# A nanobody at the helix and strand edge of a thioredoxin-like fold

Where a helix lies beside the edge of a β-sheet, a binder meets several kinds of chemistry in a small space. Nonpolar side chains, backbone hydrogen-bonding groups and charged residues sit side by side, and each pays a different price for leaving water. The target here, a bacterial thioredoxin-like fold domain-containing protein, presents such a site to a nanobody (VHH). All structures and outcomes below are computed, and none of the estimated effects on binding has been tested by experiment.

Target sequence: MEIKVLGPGCAKCKEAEKVVLEAVTESGVDATVEKVADFQQIASFGVFSTPAVVINGEVKVVGKVPSKTDVLSWLK

Starting nanobody: QLQLVESGGGLVQAGGSMRLSCAASGTIYYYVMGWHRQAPGKQRELVAKILGRGADYDDSVKGRFTISRDNTKNTVYLQMNSLKVEDTAVYYCAAGSVLKGGGEYWGQGTQVTVSS

Structure prediction before any mutation:
Amino acid sequence: MEIKVLGPGCAKCKEAEKVVLEAVTESGVDATVEKVADFQQIASFGVFSTPAVVINGEVKVVGKVPSKTDVLSWLK
Amino acid sequence: QLQLVESGGGLVQAGGSMRLSCAASGTIYYYVMGWHRQAPGKQRELVAKILGRGADYDDSVKGRFTISRDNTKNTVYLQMNSLKVEDTAVYYCAAGSVLKGGGEYWGQGTQVTVSS
């Protein structure tokens, strides 16, 4: 399972990363988390507002920090 | 850099028990912690791994070995019961980041010898 947190490092982007890491750690799912800060890569997902979370190529949220509960539901 | 130091290895008779410890120099919470072993003439193999509350075991040790961790002490344990001669190996503690590019860290190993 591949998880990408899209964002250039803003405060909300850092919080989204933390939420994703906590959900992955809590769930124990075999997943890799990648930070994506390059604007060209972010745009290639069709994303123009950050933070965003992409799981296995599917955009799950754009422009807001997801809840841990939401992330846990996406890891199932 | 996360440093890992194993302890608890030694000589034990078949059917016996032994507990290995792996002390880490920093927090282990966000790492996949694991025990690997390498028997003479064999490739290093995963024995057990733990992330959060989830633990996975090689089929050869299921029901006999238990991996656990204490995040307040930054320590991982391997409880080995019903030991067999084929469990003889050097046991290594390992830590792997869930973050891409976050690195992988290994201990120096501790010898476990199971005599018949």

Numbering is sequential along each chain and follows no antibody scheme. The site runs from a target helix bearing L21, V24 and T25, through a loop containing G28 and D30, into a strand that includes T32, V33 and E34.

In the starting model, Y29 and Y30 of the binder's CDR1 rest on target T25 and L21, respectively, while L51 of CDR2 covers T25 and G28. In CDR3, V98 and K100 form backbone hydrogen bonds with target V33, and L99 lies against L21 and V33. Each variant is compared with the baseline, the best design up to that point.

## CDR1 and CDR2 along the helix

The pair Y29H and V98W is predicted to destabilize the complex. In the baseline, Y29 leans on target T25 and V98 pairs with the backbone of V33. The variant has no reliable binding pose, so its new contacts are unknown. The smaller histidine may cover the helix less well, or tryptophan may be too bulky, but the effects cannot be separated.

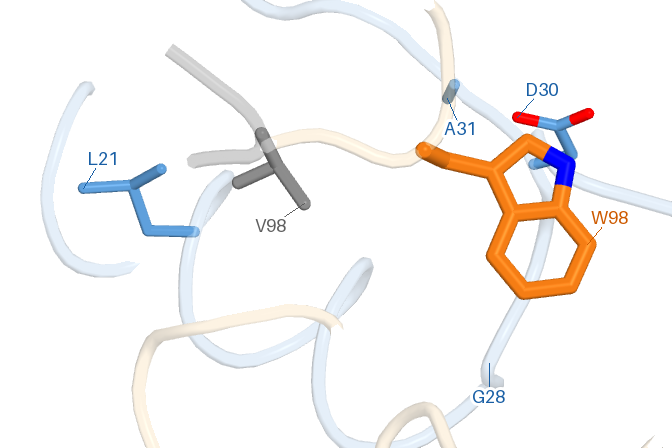
V98W laid onto the earlier design's pose, with the old side chain in gray, the new one in orange, and target L21, G28, D30 and A31 in blue. Throughout, dashed lines are the polar contacts of just the one model drawn; the text counts only contacts that most of the models share.

Y30F leaves the score about level. Phenylalanine keeps the tyrosine's contact with target L21 and also reaches E22, while binder K100 loses its contact with T32. The hydroxyl therefore seems to contribute little. With no clear gain, the baseline keeps tyrosine.

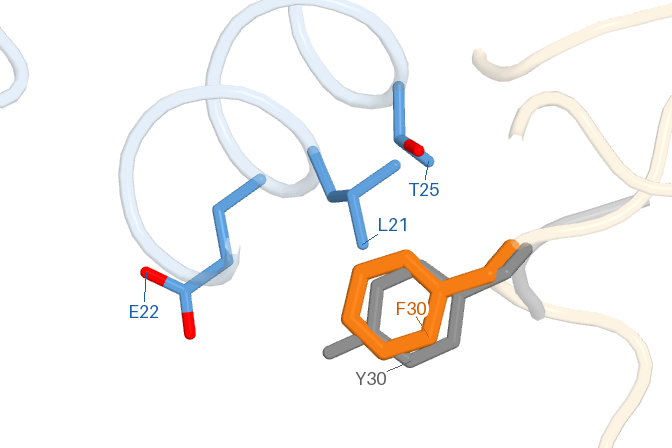
Y30F beside target L21, E22 and T25.

L51R is inferior by the score. Leucine lies over target T25 and G28, where the helix gives way to the loop, and with arginine the nanobody cannot be placed with confidence. A long, charged side chain is plausibly a poor substitute for a compact hydrocarbon on this surface, and leucine stays.

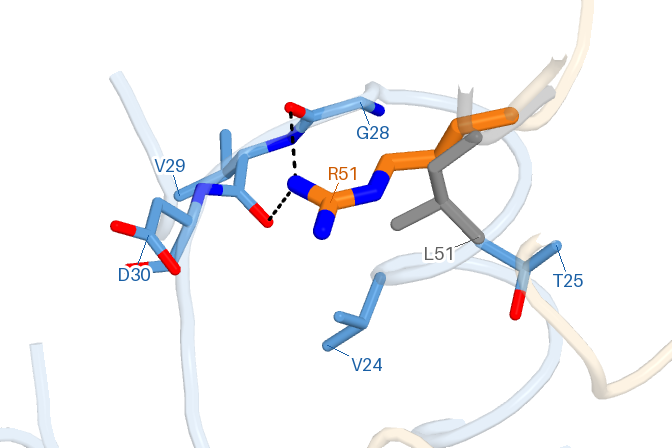
L51R with target V24, T25, G28, V29 and D30.

## The strand edge and the turn before it

With V98G, the complex is predicted to be destabilized. Valine bonds to target V33 through its backbone, which glycine could also do, yet the variant settles into no dependable pose. One likely reason is that a β-branched residue favors the extended shape needed for strand pairing, whereas glycine loosens the chain.

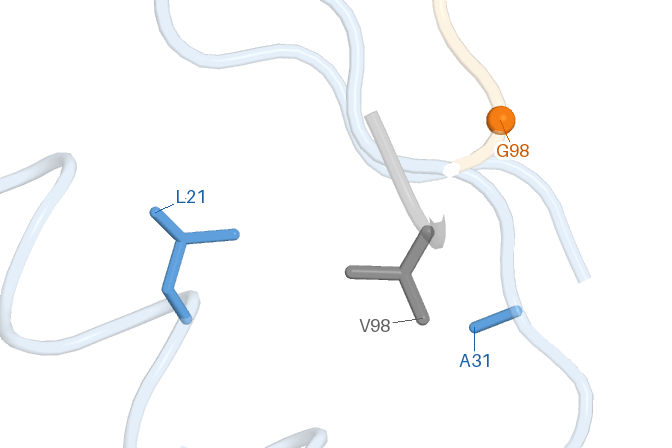
V98G superimposed on the earlier design's pose, near target L21 and A31.

K100S is predicted to destabilize the complex. Besides its backbone bond to target V33, the lysine lies along T32 and E34 and forms a salt bridge with E34. The serine variant's placement is uncertain, but a short, neutral side chain could supply neither that reach nor that charge. The baseline retains both V98 and K100.

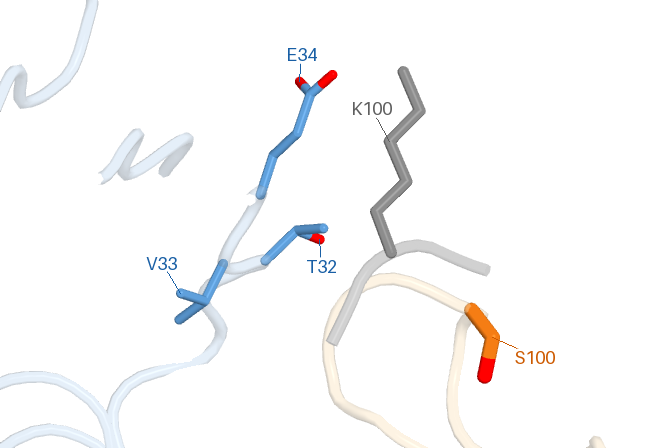
K100S laid onto the earlier design's pose, opposite target T32, V33 and E34.

L51N gives a variant that is inferior by the score. Leucine's contacts with target T25 and G28 give way to a model too uncertain to interpret. Asparagine is close to leucine in size, but its amide is costly to remove from water, which suggests that nonpolar character matters here.

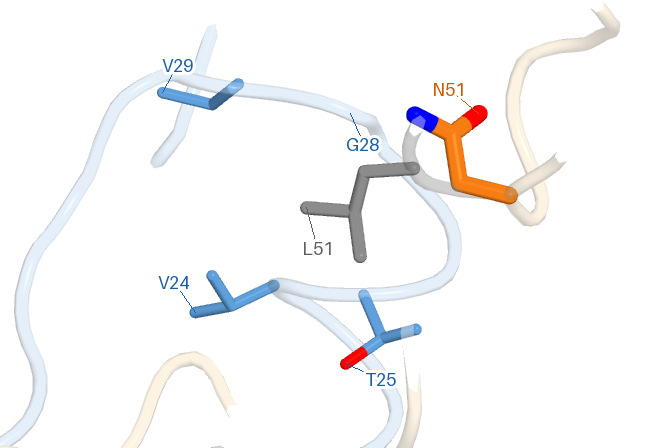
L51N next to target V24, T25, G28 and V29.

Together, G52R and K100Y are predicted to destabilize the complex. Binder G52 only grazes target T25, while K100 holds the salt bridge to E34. No trustworthy pose emerges for the variant. Tyrosine cannot replace the positive charge, and arginine adds bulk close to the helix, so either mutation could be responsible.

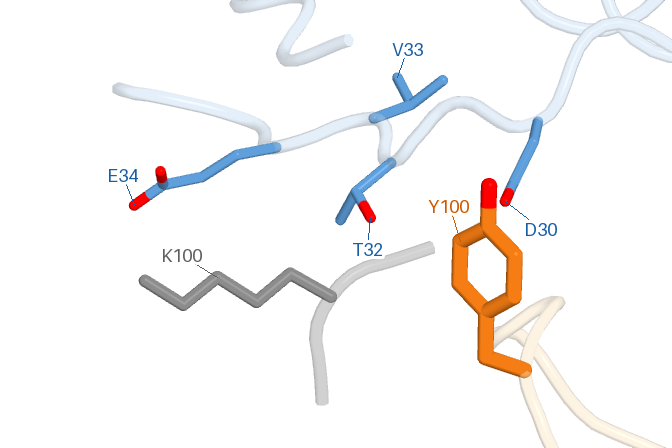
K100Y placed on the earlier design's pose, with target D30, T32, V33 and E34.

The combination of V98Y and L99F is inferior by the score. It puts aromatic rings in place of the valine that pairs with target V33 and the leucine that touches L21 and V33. The new arrangement is unresolved, so crowding between helix and strand is only a possible explanation. The starting design remains the baseline.

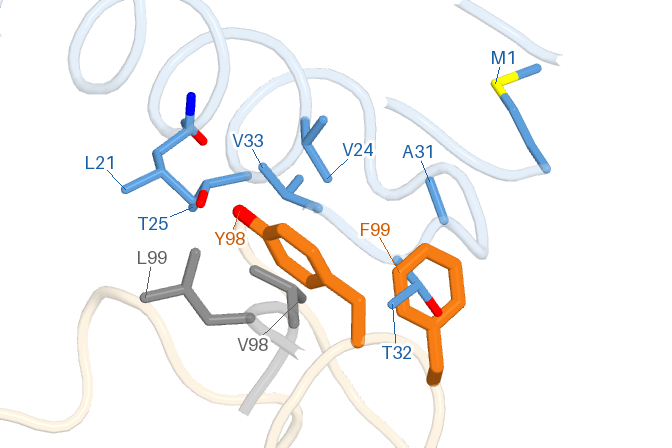
V98Y and L99F laid onto the earlier design's pose, among target L21, V24, T25, A31, T32 and V33.

## The connecting loop and the helix flank

G96R is predicted to stabilize the complex. Glycine at this CDR3 position has no lasting contact with the target, whereas arginine forms a salt bridge with D30 in the target loop. Binder V98 also gains contact with V24, and L99 with K35. The likely benefit is a new charge pair, helped by closer seating of CDR3. This variant becomes the baseline.

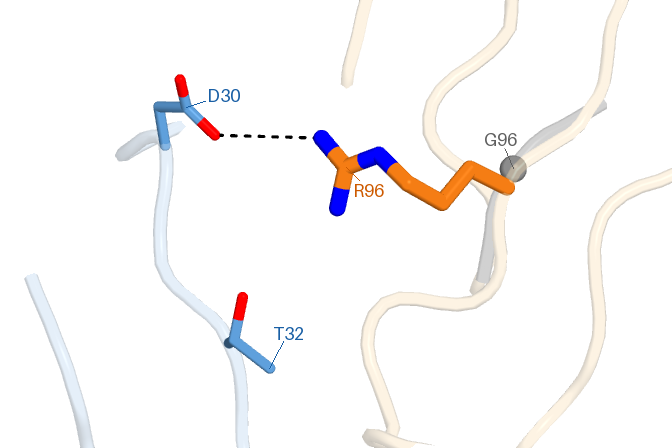
G96R with target D30 and T32.

V98Y, now on its own, is inferior by the score. Tyrosine keeps the backbone bond to target V33 and the contact with V24, but its remaining packing moves from V33 to T25. Binder Y30 loses L21, and binder L51 exchanges T25 for D30. The ring appears to be accommodated at its neighbors' expense, and it is not kept.

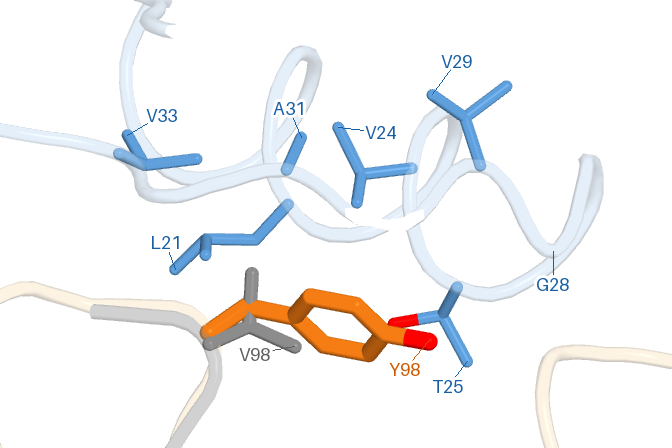
V98Y amid target L21, V24, T25, G28, V29, A31 and V33.

L51A with K100R is predicted to destabilize the complex greatly. The original residues touch separate regions, L51 at target T25 and G28, and K100 along T32 to E34. The variant yields no credible pose. Alanine removes much of a nonpolar contact surface, while arginine preserves charge but alters its geometry. Because they change together, the result does not show whether arginine alone is tolerated.

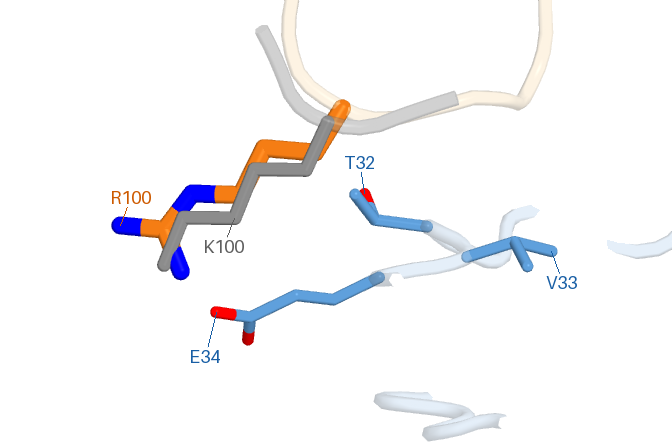
K100R alongside target T32, V33 and E34.

G52S is far inferior by the score. Glycine makes only a glancing contact with target T25, and the serine variant cannot be positioned reliably, so the contacts do not explain the size of the loss. There may be little room for a side chain, or CDR2 may need a backbone conformation that glycine adopts most easily.

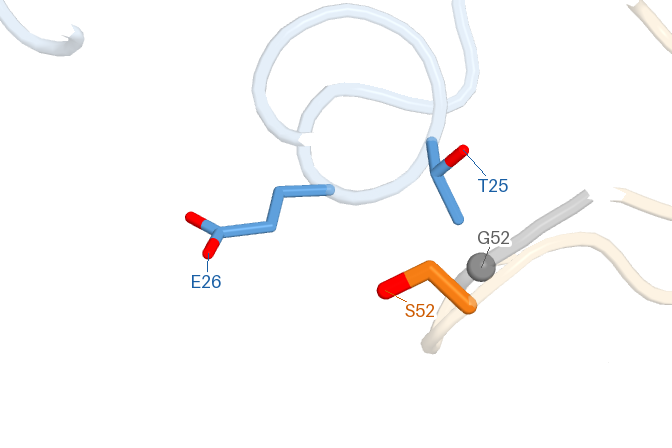
G52S near target T25 and E26.

## CDR3 between helix and strand

L99I makes essentially no difference to the predicted stability. In the current baseline, leucine touches target V33 and K35. Isoleucine rests on L21 instead, and binder V98 loses its contact with V24. This looks like an even exchange of packing, and the baseline still carries G96R alone.

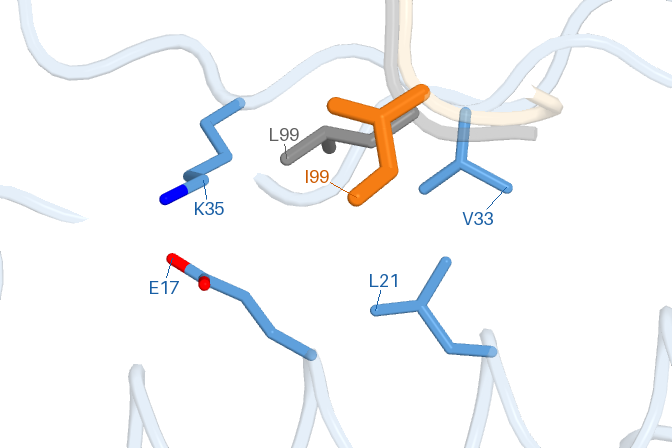
L99I with target E17, L21, V33 and K35.

The pair V98I and L99R is predicted to stabilize the complex greatly. Isoleucine preserves the backbone bond to target V33 and lies against L21 and V24, where valine touches V24 and V33. At position 99, arginine rests on L21 in place of leucine's contacts with V33 and K35.

Isoleucine plausibly extends the nonpolar contact with the helix while keeping valine's β-branching. Arginine can pack through its methylene groups and also brings positive charge toward a helix rich in glutamate. Neither mutation is tested alone, so the credit belongs to the pair, and both join G96R in the baseline.

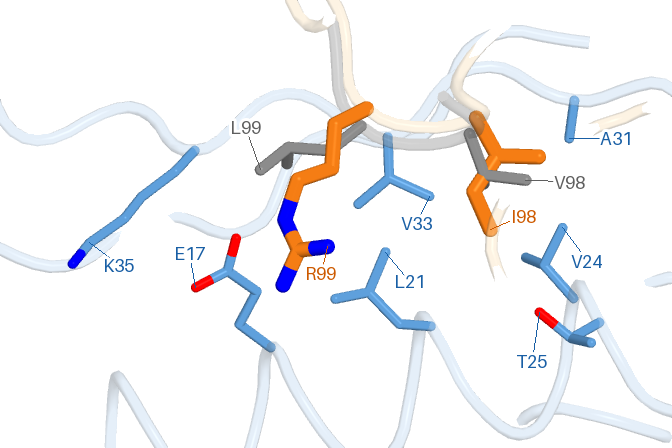
V98I and L99R among target E17, L21, V24, T25, A31, V33 and K35.

## CDR2 at the end of the helix

L51F is inferior by the score. Phenylalanine touches the same target residues as leucine does in this baseline, V24, T25 and G28, but a salt bridge between binder K49 and target D30 disappears. The larger ring may disturb the neighboring geometry. Hydrophobicity alone seems insufficient at this position, and leucine is retained.

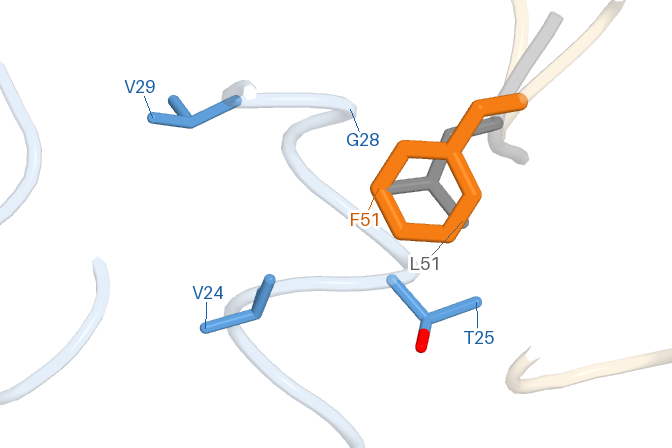
L51F against target V24, T25, G28 and V29.

G54R is superior by the score. Glycine has no persistent partner on the target, while arginine reaches G28 and lies against it. No salt bridge is seen for this arginine, so the gain may come from covering more of the loop. The mutation is carried into the baseline.

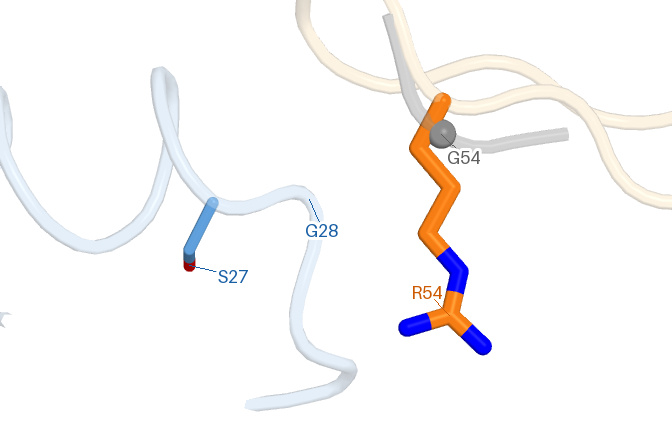
G54R beside target S27 and G28.

Combining L51R with R96H is predicted to destabilize the complex severely. Arginine at 51 forms a hydrogen bond to the backbone of target G28 and touches G28 and D30, but gives up leucine's contacts with V24 and T25. Histidine at 96 loses the D30 salt bridge and finds no regular partner, and binder R54 comes away from G28. The new hydrogen bond apparently cannot repay these losses, though each mutation's share is unknown. Neither is kept.

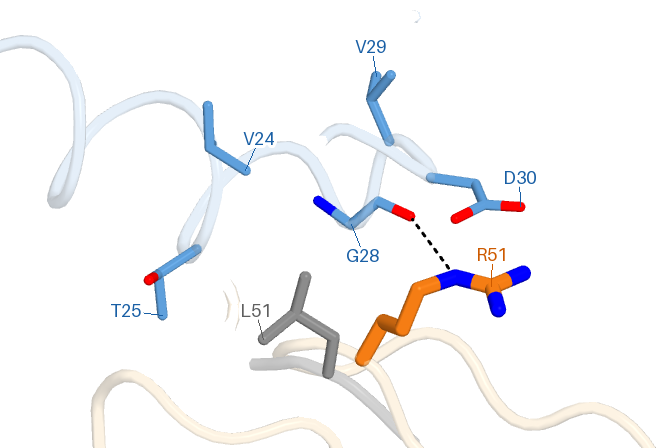
L51R among target V24, T25, G28, V29 and D30.

G52L is far inferior by the score. Where glycine merely brushes target T25, leucine lies against both T25 and E26, so the added contacts do not account for the outcome. Small, polar serine and larger, nonpolar leucine both carry a heavy penalty here, which suggests that CDR2 depends on glycine's small size or backbone freedom.

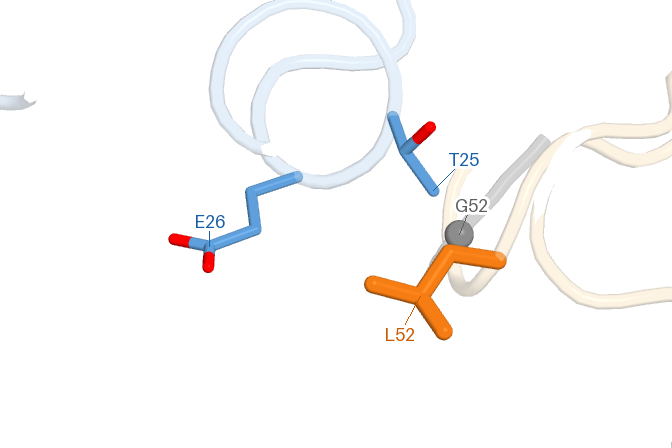
G52L next to target T25 and E26.

## The interface as a whole

The best design overall carries G54R, G96R, V98I and L99R. It is far superior to the start by the score, and its interface is predicted with confidence. In its model, binder R99 forms a salt bridge with target E17 in addition to resting on L21.

Final nanobody: QLQLVESGGGLVQAGGSMRLSCAASGTIYYYVMGWHRQAPGKQRELVAKILGRRADYDDSVKGRFTISRDNTKNTVYLQMNSLKVEDTAVYYCAARSIRKGGGEYWGQGTQVTVSS

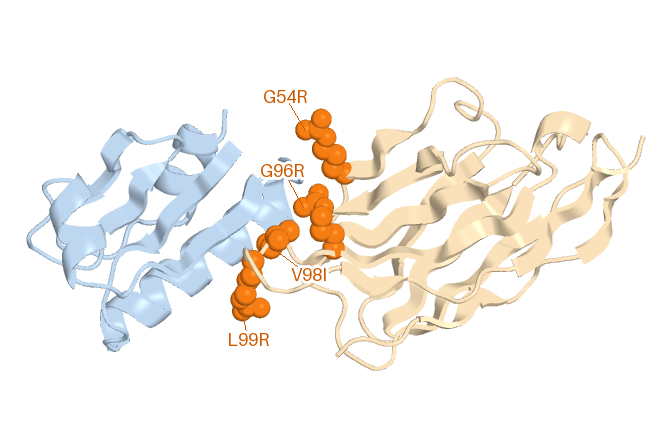
The whole final complex, with the target in pale blue, the binder in pale orange, and the side chains that differ from the start as orange spheres.

The predictions favor a binder that pairs its backbone with target V33 through positions 98 and 100 and covers the adjoining helix with well-fitted nonpolar groups. That means a β-branched aliphatic residue at 98 against L21 and V24, and leucine at 51 over V24, T25 and G28. In CDR1, tyrosine and phenylalanine serve about equally at 30, while Y29 rests on T25 and is never varied alone.

Around this center, the models favor long, positive side chains that reach the target's carboxylates: R96 to D30, K100 to E34, and R99 to E17, the last supported only in combination with I98. Arginine at 54 extends the contact over G28. The changes to avoid are a charged, polar or aromatic residue at 51, glycine or a bulky ring at 98, loss of the long cationic side chain at 100, and replacement of glycine at 52.